# A nanobody against a cyanobacterial coenzyme PQQ synthesis protein

The target is a coenzyme PQQ synthesis protein from Cyanobacteriota, or possibly one domain of it. The site is a set of strands with a neighbouring helix, offering exposed backbone, hydrophobic side chains and scattered charges. All structures and outcomes here are computed rather than measured, so any effect on binding is a computational prediction.

Target sequence: MLELTTKIVQKEDLIAANLGNEVMMMSLETDNYFALDSVGSEIWHLIQHPVTIAEICAALQERYAVSADTCLADTQAFLQRMIDEKVAHVVES

Starting nanobody: QVQLQESGGGLVQAGGSLRLSCAKSGRNVSLRIMGWFRQAPGKEREFVAAIRLSDGVTNYADSVKGRFTILRDKGMNTAYLQMNSLEPEDTAVYYCAAIKDDDSFLAPFGFWGQGTQVTVSS

Residues are numbered sequentially along each chain, not by an antibody scheme.

At the start, the binder's CDR3 pairs with the backbone of target Tyr33, Ala35 and Asp37. CDR1 and CDR2 gather around target Leu19 and Glu22, while the framework covers target Met24 and Tyr33. Each mutant is made from, and compared with, the best design so far, called the working design.

## CDR3 along the target strand

Phe105 to Pro with Pro108 to Lys is superior by the score and becomes the working design. Pro105 keeps the backbone hydrogen bond to target Asp37 and the contact with Phe78, giving up packing on Asp37 and Asp74. Lys108 rests against target Phe34, which the proline only grazed. Binder Arg32 and Leu106 gain hydrogen bonds to target Leu36 and Arg81, respectively. Neither mutation can be credited alone.

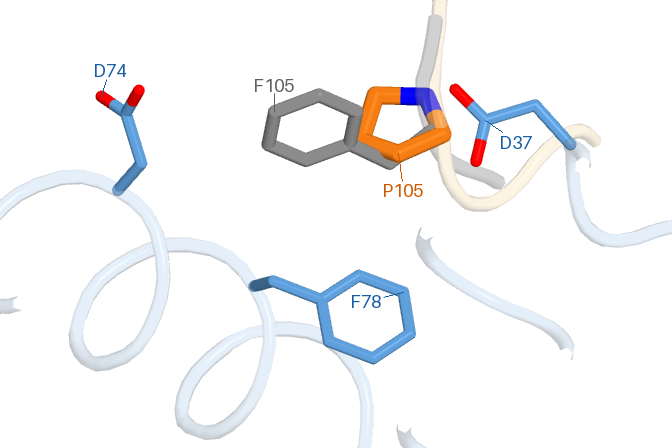
Phe105 to Pro near target Asp37, Asp74 and Phe78, with the old side chain gray, the new one orange and target residues blue. In every panel, a dashed line is a polar contact in that particular model; the text counts only contacts that most of the models share.

Pro105 to Asp with Phe109 to Tyr is far inferior by the score. The pose shifts, and both positions lose their backbone bonds, to target Asp37 and Tyr33. Tyr109 instead meets target Asn32 and Phe34 and hydrogen-bonds to Glu85. Repulsion between Asp105 and target Asp37 may contribute, as may the new hydroxyl drawing the loop out of register.

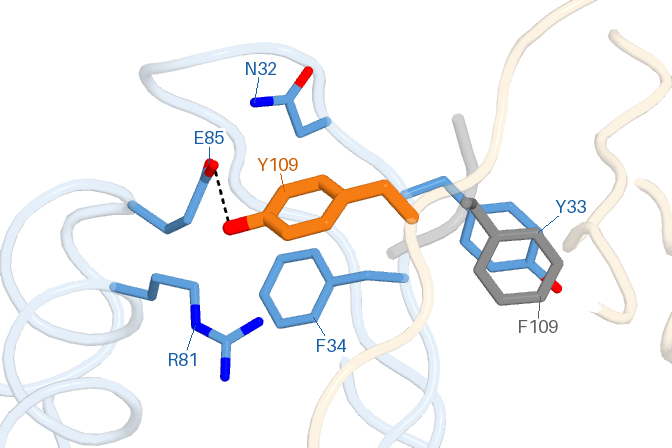
Phe109 to Tyr near target Tyr33, Phe34 and Glu85, with the old binder laid onto the new pose.

## CDR1, CDR2 and CDR3 around the site

Ser30 to Arg is level with the working design and is not kept. Neither side chain at this CDR1 position makes a lasting contact with the target.

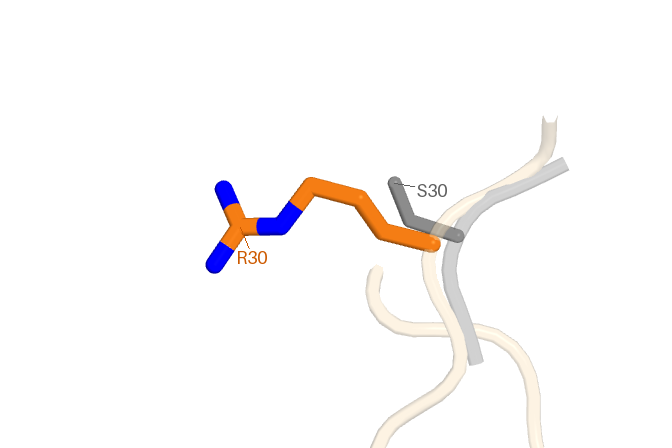
Ser30 to Arg, with no target residue close enough to draw.

Ser54 to Arg, in CDR2, also makes no real difference and is set aside. The serine has no stable contact, and the arginine only brushes target Glu22, forming no salt bridge despite the complementary charge.

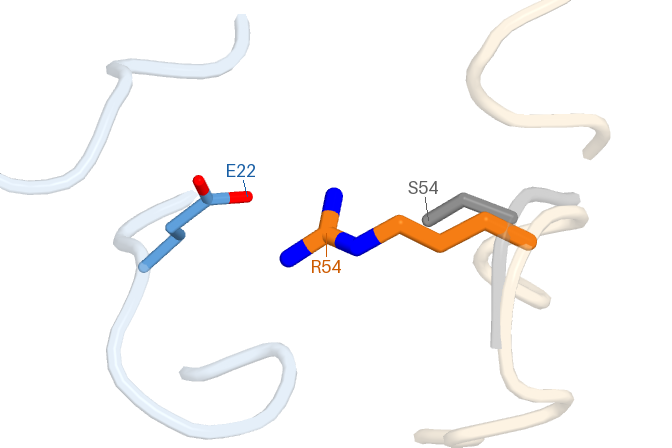
Ser54 to Arg beside target Glu22.

Combining Arg52 to Phe with Lys108 to Phe gives a mutant far inferior by the score. Binder Arg52 hydrogen-bonds to the backbone of target Leu19 and forms a salt bridge with Glu22; phenylalanine touches both but can make neither bond. Phe108 extends its packing from target Phe34 to Asn32 and Glu85. The added hydrophobic surface seems a poor exchange for the polar bonds.

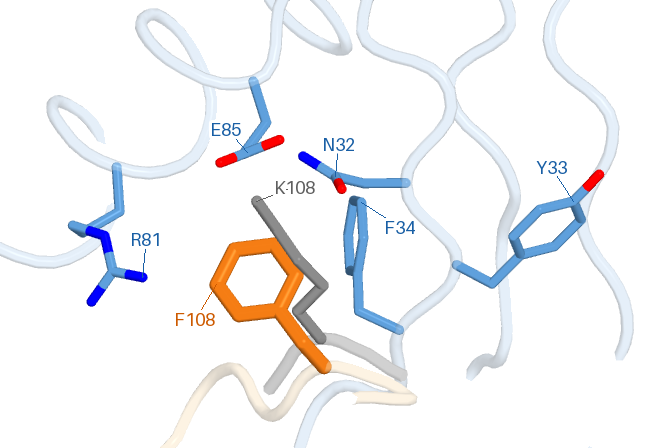
Lys108 to Phe near target Asn32, Phe34 and Glu85.

Ile33 to Phe, in CDR1, is far inferior by the score on its own. The ring keeps contact with target Leu19 and reaches Ala35, but binder Arg52 stops packing against Leu19. The larger side chain probably crowds this corner.

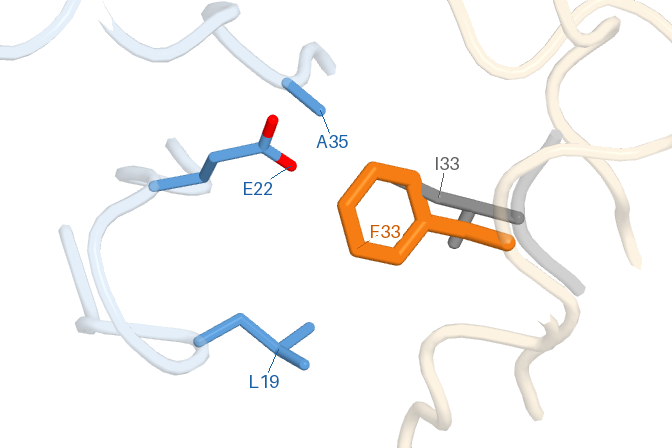
Ile33 to Phe among target Leu19, Glu22 and Ala35.

## Between the target's strands and helix

With Leu106 to Gln and Phe109 to Asp, the design is far inferior by the score. Binder Leu106 nestles among target Phe34, Leu36, Phe78, Arg81, Met82 and Glu85. In a shifted pose, Gln106 lies by target Asp37, Gly40 and Phe78 instead. Asp109 trades its hold on target Met24 and Tyr33 for a salt bridge with Arg81. Making both hydrophobic anchors polar likely lets the loop slip.

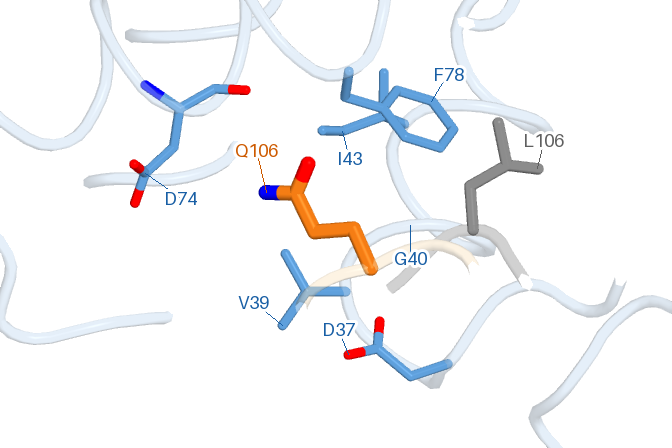
Leu106 to Gln near target Asp37, Gly40 and Phe78, with the old binder laid onto the new pose.

Ala50 to Thr with Leu106 to His is likewise far inferior by the score. The model cannot place this mutant reliably, so its contacts are unknown. Threonine may crowd target Met24, where the alanine sits, or polar histidine may suit the leucine's pocket poorly.

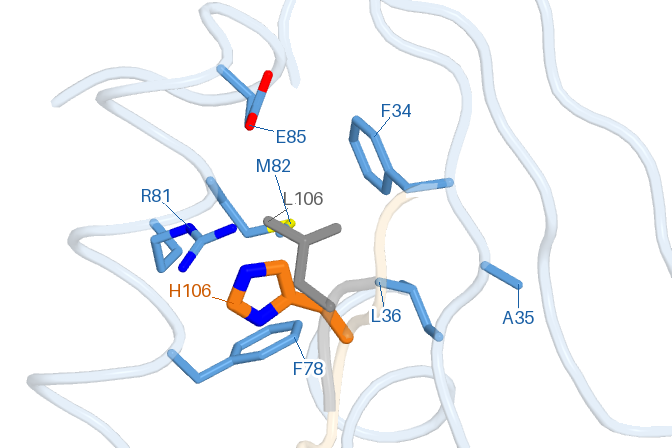
Leu106 to His with target Phe34, Leu36, Phe78 and Met82.

Pro105 to Asn scores about the same as the working design, which keeps proline. Asparagine preserves the backbone bond to target Asp37 and the Phe78 contact, adding packing and a hydrogen bond to Asp37. The shared backbone pairing appears to matter more than proline's rigidity.

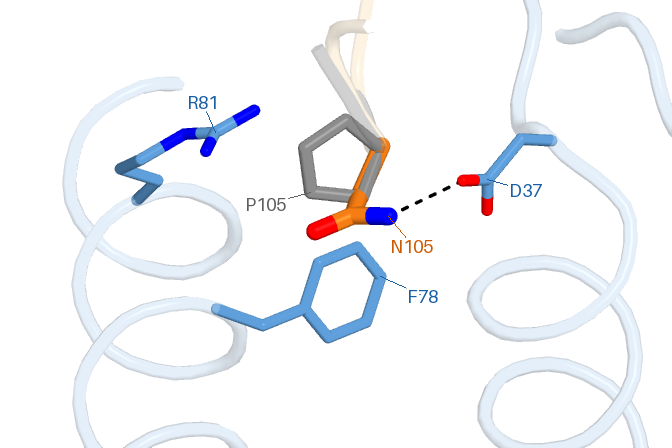
Pro105 to Asn near target Asp37, Phe78 and Arg81.

## The Leu19 patch and the CDR3 contacts

Thr58 to Val leaves the score essentially unchanged and is not adopted. Both side chains at this CDR2 position only skim target Leu19, so removing the hydroxyl alters little at the interface.

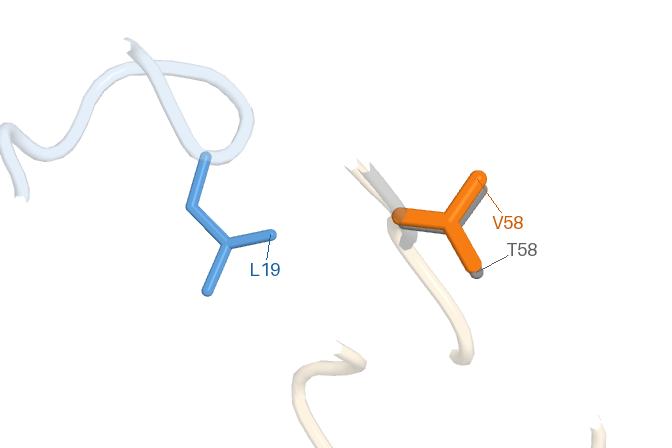
Thr58 to Val beside target Leu19.

Leu106 to Ile is inferior by the score. Isoleucine still touches target Phe34, Leu36 and Arg81 and keeps the backbone bond to Arg81, but loses Phe78, Met82 and Glu85. Branching nearer the backbone presumably fits this pocket less well, even at equal size.

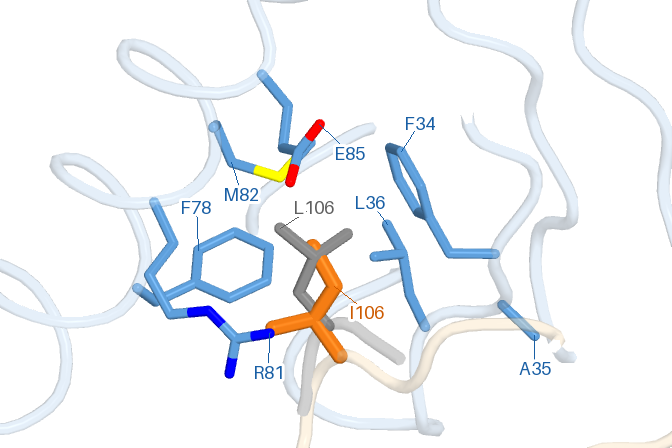
Leu106 to Ile among target Phe34, Leu36, Phe78, Arg81, Met82 and Glu85.

Arg52 to Lys with Phe109 to Leu comes out far inferior by the score. Lys52 retains the bond to the backbone of target Leu19, but not the packing there or the Glu22 salt bridge. Leu109 loses target Met24 and hardly reaches Tyr33, whose hydrogen bonds to both position 109 and binder Arg45 disappear. Keeping charge and hydrophobicity is apparently not enough, though the blame cannot be divided.

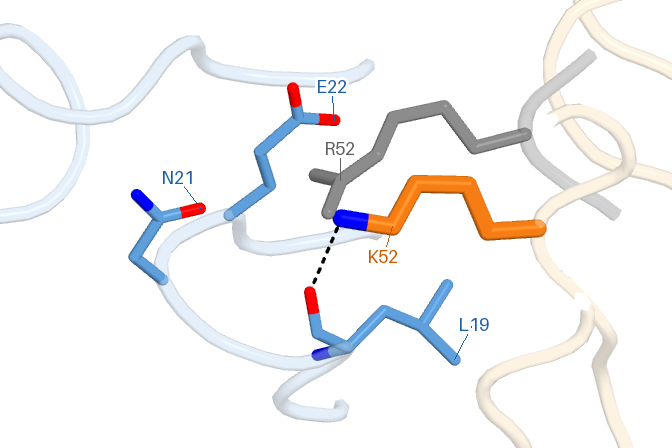
Arg52 to Lys near target Leu19, Asn21 and Glu22.

Ala107 to Gly is superior by the score and joins the working design. The backbone bond to target Ala35 remains, and the changes lie elsewhere. Binder Asp103 gains a salt bridge with target Arg81, binder Arg45 bonds to the backbone of target Asp31, and binder Arg52 packs against target Glu22. Binder Arg32 loses its bond to target Leu36. Removing the methyl group may let CDR3 settle more comfortably along the strand.

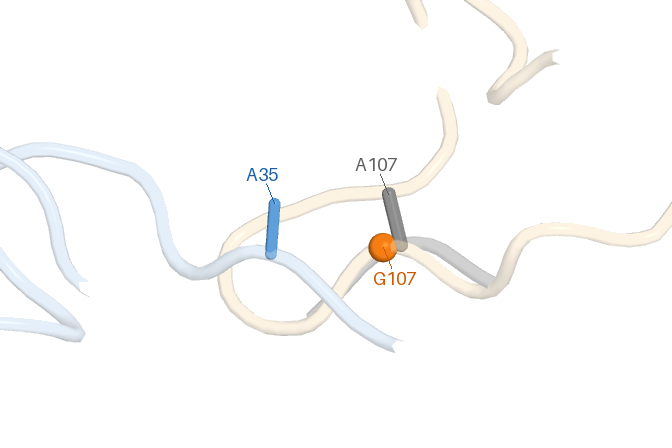
Ala107 to Gly beside target Ala35.

Arg52 to Lys with Lys108 to Tyr is far inferior by the score. Lys52 keeps the salt bridge with target Glu22 but loses hydrogen bonds to Leu19 and Asn21. Tyr108 replaces the salt bridge that Lys108 now makes to target Glu85 with a hydrogen bond and packing. The salt bridges from binder Arg45 to target Asp31 and binder Asp103 to target Arg81 also go, suggesting a wider disturbance of the polar network.

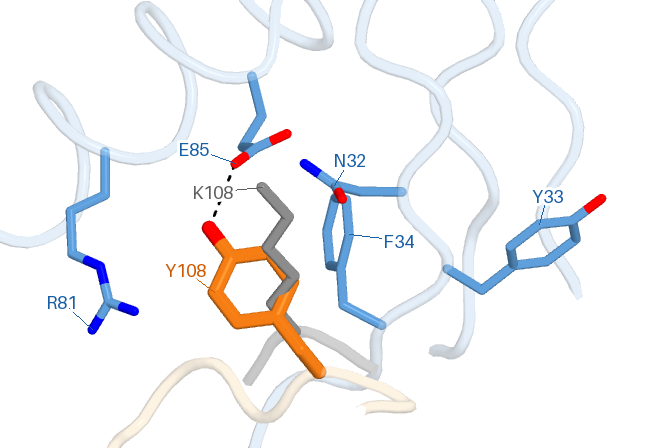
Lys108 to Tyr near target Asn32, Phe34 and Glu85.

Leu106 to Ile, now alongside Gly107, is far inferior by the score. It keeps all the leucine's contacts except target Glu85. That small difference does not explain so large a drop, though poorer fit remains plausible.

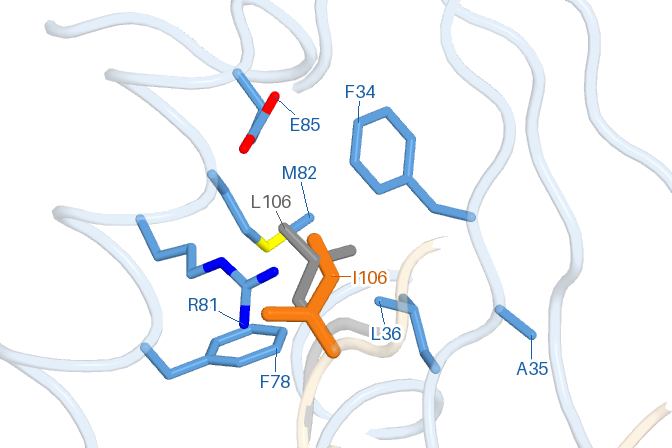
Leu106 to Ile among target Phe34, Leu36, Phe78, Met82 and Glu85.

The mutant pairing Arg52 to Tyr with Leu106 to Ile is also far inferior by the score. Tyr52 keeps only a hydrogen bond to target Glu22, and Ile106 misses target Met82 and Glu85. Binder Ile33 leaves target Leu19, and binder Arg45 releases target Asp31. Since the isoleucine alone causes a large drop, the tyrosine's share is uncertain.

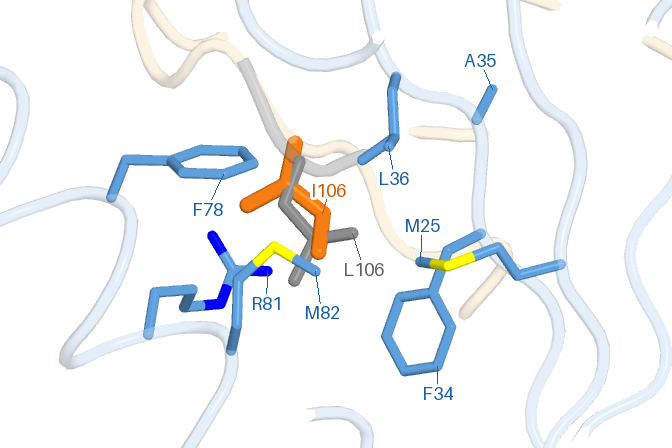
Leu106 to Ile near target Phe34, Leu36, Phe78 and Met82.

## The interface as a whole

The best design carries Phe105 to Pro, Ala107 to Gly and Pro108 to Lys. It is far superior to the start by the score, and its interface is predicted with confidence.

Final nanobody: QVQLQESGGGLVQAGGSLRLSCAKSGRNVSLRIMGWFRQAPGKEREFVAAIRLSDGVTNYADSVKGRFTILRDKGMNTAYLQMNSLEPEDTAVYYCAAIKDDDSPLGKFGFWGQGTQVTVSS

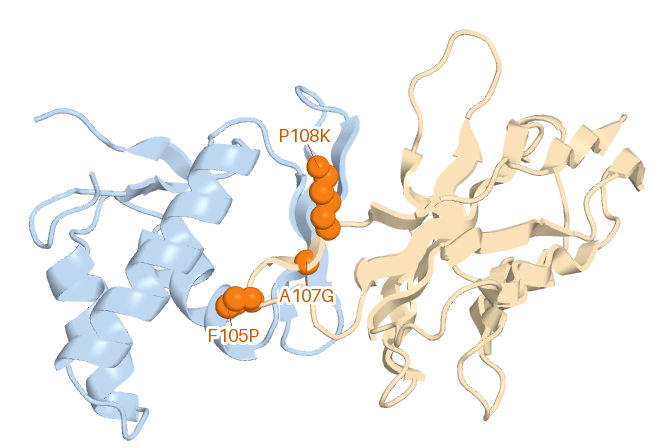
The final complex, with the target pale blue, the binder pale orange and side chains that differ from the start as orange spheres.

The predictions favor a CDR3 whose backbone at 105, 107 and 109 pairs with target Asp37, Ala35 and Tyr33. Position 105 accepts proline or asparagine, and 107 prefers glycine to alanine. Leucine at 106 suits the pocket around target Phe34, Leu36, Phe78 and Met82, where even isoleucine is disfavored.

They also favor keeping Phe109 against target Tyr33, Arg52 against target Leu19, Asn21 and Glu22, and Lys108 near target Glu85, although these binder positions change only in paired mutations. Binder Arg45 and Asp103 complete the charge pairing with target Asp31 and Arg81.

Avoid aromatic bulk at binder position 33, and be wary of polar replacements at 106 and 109 or an acid at 105. The mutations tried at peripheral positions 30, 54 and 58 bring no predicted gain in binding.